Student: The target is the phage gp6-like head-tail connector protein from Corynebacterium.

Target sequence: MKIILADLESWLDIRLTGNERDVAESIIEAVNVTVTKWHGDPDTWEKRFHTGAVMLAAHLWHRRGTPGGVTAFGDEGRLYVQKHDPQAAMLLGLGGWTIPRVG

Starting minibinder: SLFERLVKVARREAEKFHEKYKDDFPGQLSDVKDILDDLENKQFDKALEKFKNLIKRALREYKDEPALPAKINFIKFLMDIVRLARNVYESQ

Tutor: Every structure and binding outcome here comes from computational prediction rather than measurement.

Student: Judge the design with E13D and K76W: does predicted binding drop from the start?

Tutor: No, it climbs, making this the reference. The binder's Lys76 touches only target Arg63, whereas tryptophan's broad ring also reaches Val81 and Gln82. The shorter Asp13 keeps the salt bridge to target Arg64 but loses Asn19 and Val23 as the pose shifts. The ring's extra packing may explain the gain, though neither mutation is tested alone.

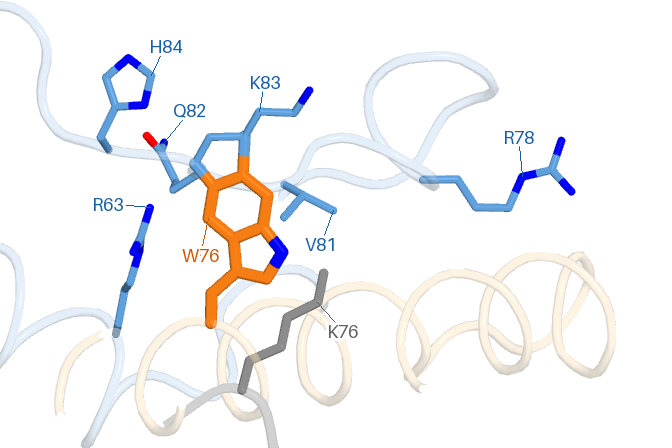
K76W near target Arg63, Val81 and Gln82, with the old side chain gray, the new one orange and target residues blue. The close-ups each come from a single predicted structure, whose polar contacts are dashed; only those that persist from model to model count as bonds in the text.

Student: What verdict would you give W76E with D80I?

Tutor: Very unfavourable; predicted binding falls sharply, with no reliable pose. Glutamate removes the tryptophan's packing, and isoleucine cannot form binder Asp80's salt bridge to target Arg63. Either loss could be responsible.

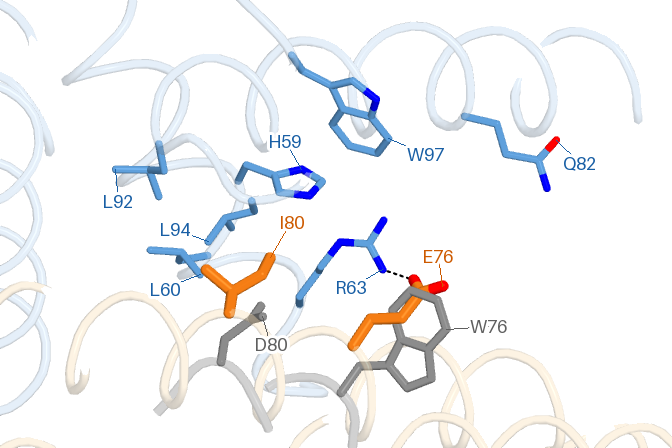
W76E and D80I near target Leu60, Arg63 and Gln82.

Student: Does Y21E with L84A lose or gain affinity against the reference?

Tutor: It loses a great deal of predicted affinity, and its placement becomes uncertain. Binder Tyr21 has no stable target contact, but Leu84 rests on the target's Ala30, Val31 and Trp97. Alanine probably leaves that hydrophobic patch underfilled, although replacing the tyrosine could also disturb the binder's fold.

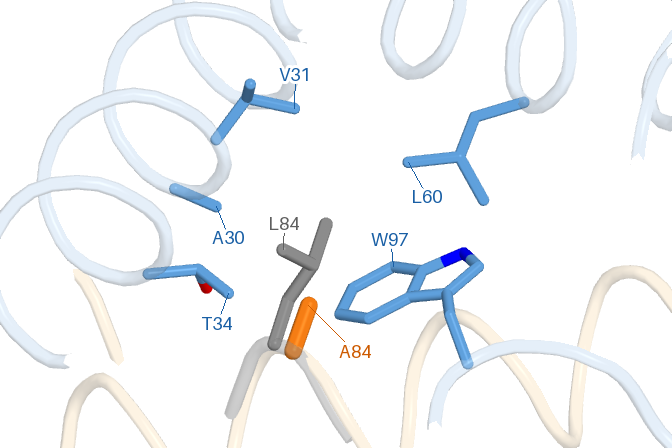
L84A near target Ala30, Val31 and Trp97.

Student: Briefly: K16R plus L84F, and binding?

Tutor: They impair it severely in the prediction, leaving no dependable pose. Arginine keeps the charge of binder Lys16, which pairs with target Glu20 but lies near the positive Arg64. Phenylalanine is the more drastic change, and its rigid ring may not fit where leucine does.

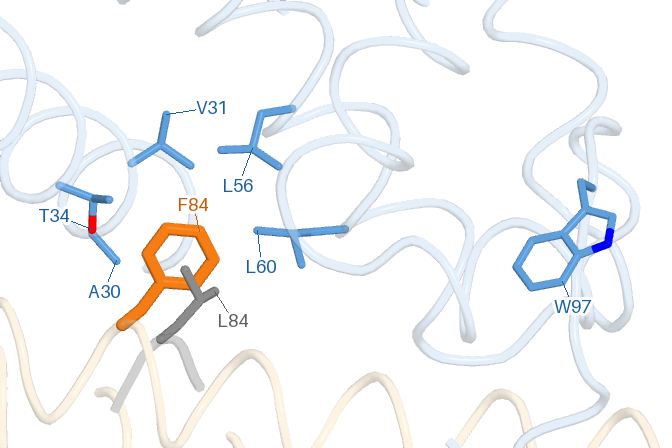
L84F near target Ala30, Val31, Leu60 and Trp97.

Student: Judge K63L with D64K: does modelled binding drop?

Tutor: No, it holds steady, so the reference stays. Both positions lie in a binder loop with no lasting target contact before or after. Elsewhere, binder Leu2 slips off target Ala30 without evident cost.

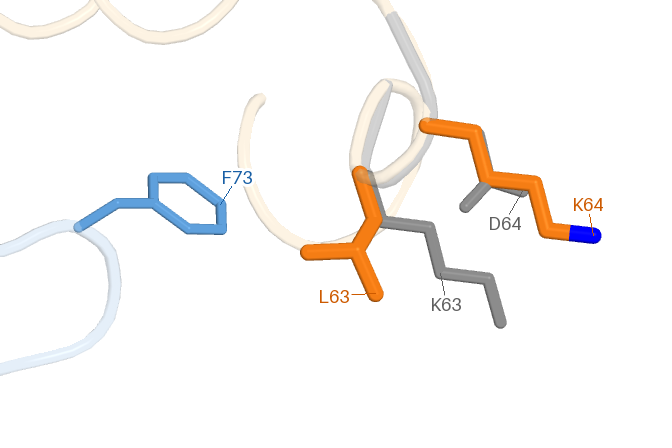
K63L and D64K near target Phe73, with the old binder laid onto the new pose.

Student: What is the verdict on L2I with E90K?

Tutor: Strongly unfavourable; expected binding plunges and no pose is trustworthy. Binder Leu2, in the first helix, lies against target Ser26, Glu29 and Ala30, where isoleucine's different branching may fit poorly. Binder Glu90 forms a salt bridge with target Lys37, so lysine would turn attraction into repulsion. Both are suspects.

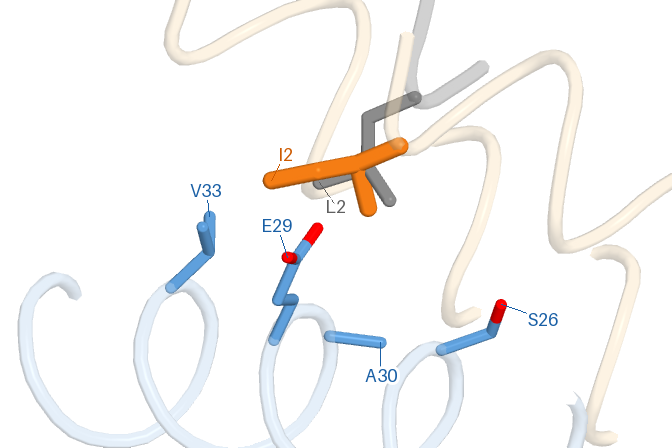
L2I near target Ser26, Glu29 and Ala30.

Student: Does E90L alone lose or gain affinity?

Tutor: It loses predicted affinity. Leucine only grazes target Lys37, the pose moves, and binder Asn87 loses its hydrogen bond to that lysine too. This single mutation suggests that the negative charge helps anchor the end of the fourth helix.

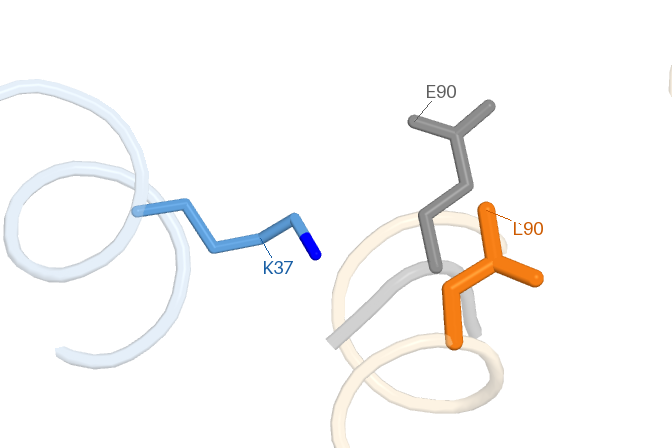
E90L near target Lys37.

Student: Briefly: L2E plus A70L?

Tutor: They greatly impair computed binding, and the binder has no convincing placement. Glutamate would replace Leu2's hydrophobic packing with a negative charge beside target Glu29. Binder Ala70 makes no steady target contact, but a bulkier residue could disturb its own helix's packing, so the blame is unresolved.

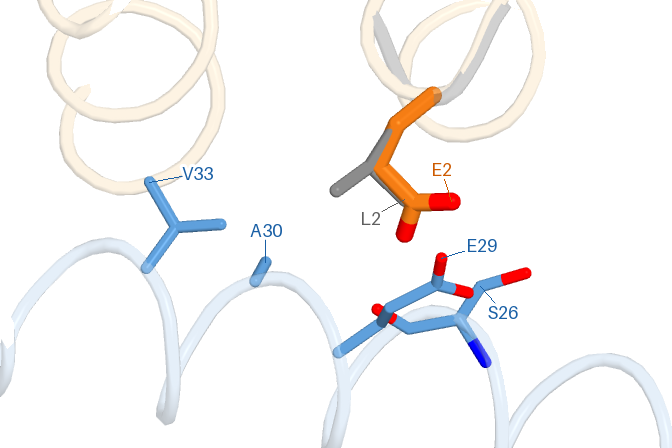
L2E near target Ser26, Glu29 and Ala30, with the variant laid onto the earlier design's pose.

Student: Judge R5E with K63L: does binding drop?

Tutor: Yes, it is predicted to drop steeply, with no credible pose. Binder Arg5 hydrogen-bonds to target Ser26 and forms a salt bridge with Glu29, which glutamate would repel. K63L was tolerated alongside D64K, so the charge reversal is the likelier cause.

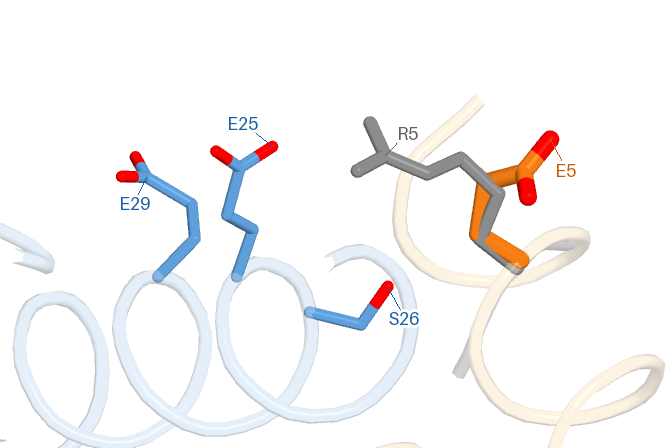
R5E near target Glu25, Ser26 and Glu29.

Student: What verdict would you give F77Y with R86K?

Tutor: Favourable; predicted binding goes up, and this becomes the reference. Binder Phe77 lies against target Arg63 and Arg64; tyrosine keeps both and adds Leu60. Binder position 86 has no steady contact with either side chain. As the pose shifts, binder Trp76 leaves target Gln82, and binder Asp80 loses its salt bridge to Arg63. With these mixed changes, the gain's source is unclear.

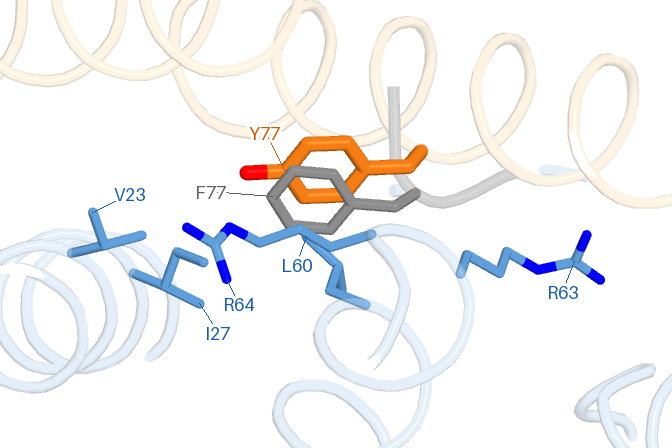
F77Y near target Leu60, Arg63 and Arg64.

Student: Does A70L with D80I lose or gain affinity against that reference?

Tutor: It loses heavily in the prediction. Binder Ile80 keeps aspartate's contact with target Leu60 and adds Trp97, while Leu70 makes no steady contact. But the binder shifts: its Leu84 leaves target Val31 and Leu60, and its Asp13 loses packing against Arg64. Isoleucine may wedge the helix out of place, though both mutations appeared in earlier losses and neither is isolated.

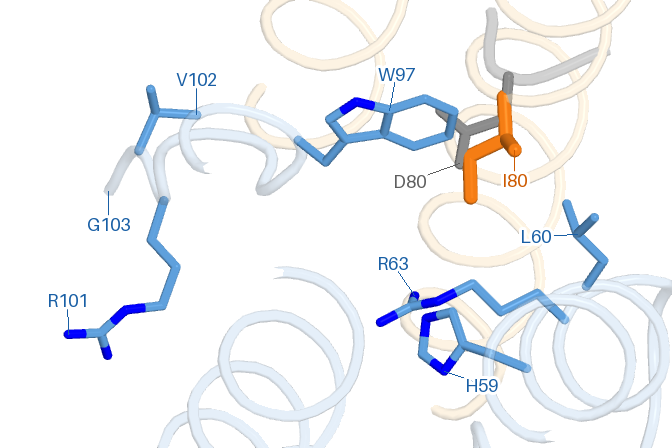
D80I near target Leu60, Arg63 and Trp97.

Student: Briefly: L84V and binding?

Tutor: It sharply impairs modelled binding. Binder Leu84 now touches target Ala30, Val31 and Leu60. In a shifted pose, valine keeps Ala30 and meets Trp97 but misses the other two. With alanine and phenylalanine also in poor designs, this patch seems to need a particular shape as well as hydrophobicity.

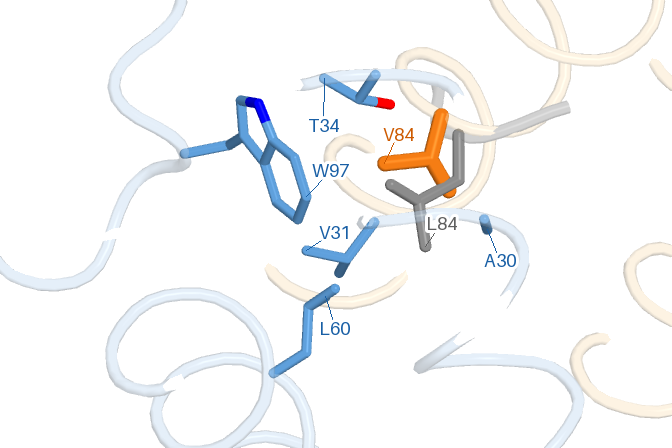
L84V near target Ala30, Val31, Leu60 and Trp97.

Student: Judge D80G: does binding drop?

Tutor: No, predicted binding climbs, giving a new reference. Binder Asp80 rests on target Leu60, which glycine hardly touches. The binder resettles: its Asp13 and Lys16 meet target Pro67, and its Lys20 hydrogen-bonds to the backbone of Thr66. Lys16 also leaves both the attractive Glu20 and the repulsive Arg64. Glycine usually destabilises helices, but here removing a side chain may allow better seating, consistent with the poor isoleucine designs.

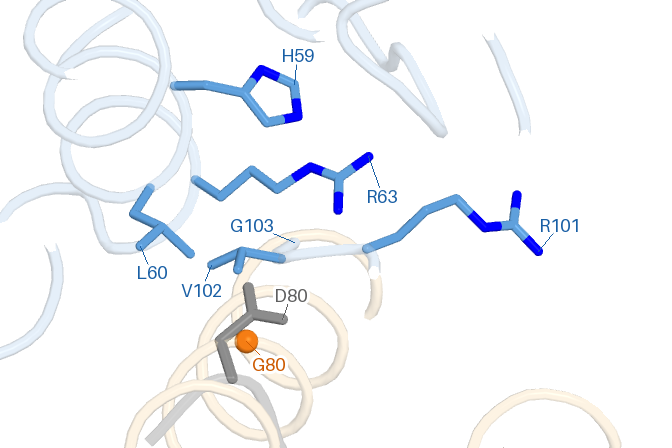
D80G near target His59, Leu60 and Arg63.

Student: What is the verdict on R5S with L84I?

Tutor: Highly unfavourable; computed binding collapses, without a reliable pose. Serine cannot replace binder Arg5's salt bridge to target Glu29. Isoleucine matches leucine in size but branches next to the backbone, which may spoil the fit against target Ala30, Val31 and Leu60. Their separate effects are unknown.

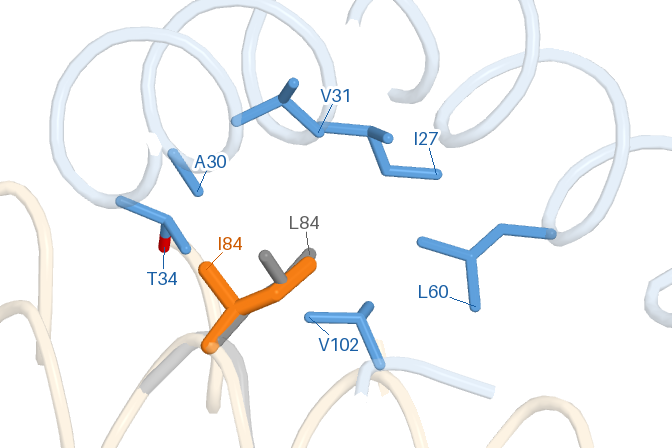
L84I near target Ala30, Val31 and Leu60, with the variant laid onto the earlier design's pose.

Student: Does D45E lose or gain affinity?

Tutor: Neither gain nor loss is predicted, and the reference stays. The position is in the binder's third helix, where neither acidic side chain engages the target.

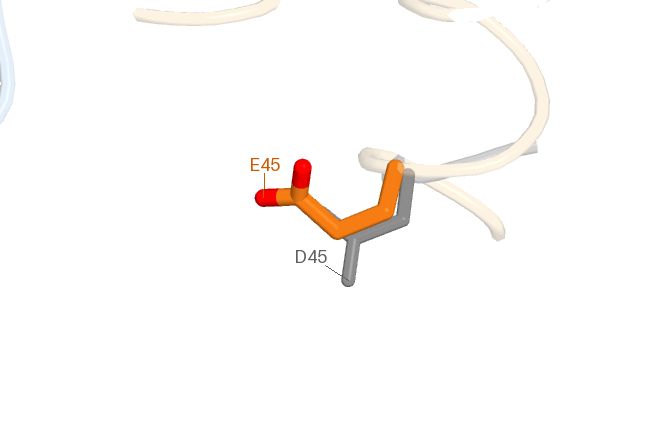
D45E, with no target residue close enough to be drawn.

Student: Briefly: L59K plus Y77F?

Tutor: No clear effect on predicted binding, so neither is kept. Binder position 59 has no steady target contact either way. Phenylalanine keeps tyrosine's contacts with target Arg63 and Arg64 and adds Leu60, suggesting that the hydroxyl is dispensable. The pose shifts, binder Lys16 returns to target Glu20 and Arg64, and the contacts with Thr66 and Pro67 disappear. Those loop contacts may therefore not be what explains the benefit of D80G.

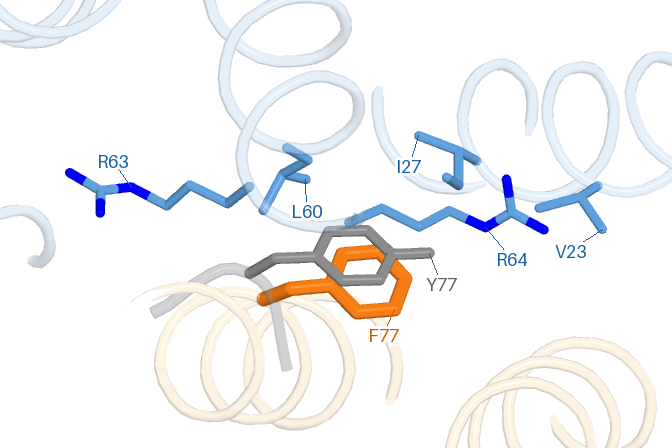
Y77F near target Leu60, Arg63 and Arg64.

Student: Which design comes out best overall?

Tutor: The one carrying E13D, K76W, F77Y, D80G and R86K. It is predicted to bind far better than the start, with a confidently modelled interface.

Final sequence: SLFERLVKVARRDAEKFHEKYKDDFPGQLSDVKDILDDLENKQFDKALEKFKNLIKRALREYKDEPALPAKINFIWYLMGIVRLAKNVYESQ

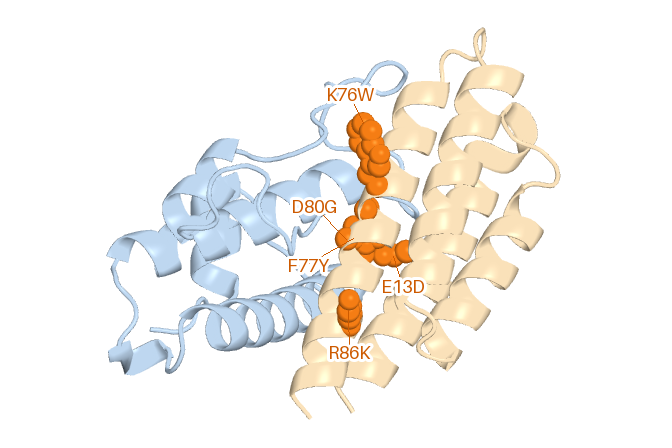
The whole final complex, with the target pale blue, the binder pale orange and side chains that differ from the start as orange spheres.

Student: What does this target want from a binder?

Tutor: The predictions favour a hydrophobic centre flanked by complementary charges, presented by the binder's first and fourth helices. Leucine at binder position 84 fits target Ala30, Val31 and Leu60, while Leu2, Leu6 and Val88 also gather around Ala30. On the binder, positive Arg5 meets target Glu29, negative Asp13 meets Arg64, and negative Glu90 meets Lys37, helped by hydrogen bonds from Asn87.

Near target Arg63, they favour aromatic side chains: tryptophan at binder position 76 and tyrosine or phenylalanine at 77. Position 80 does best with glycine.

They disfavour replacing binder Leu84 or Leu2, putting isoleucine at 80, and removing or reversing the charges at 5 and 90. The evidence is firmest for positions 80, 84 and 90, where single mutations isolate an effect; the rest is inferred from paired mutations and modelled contacts.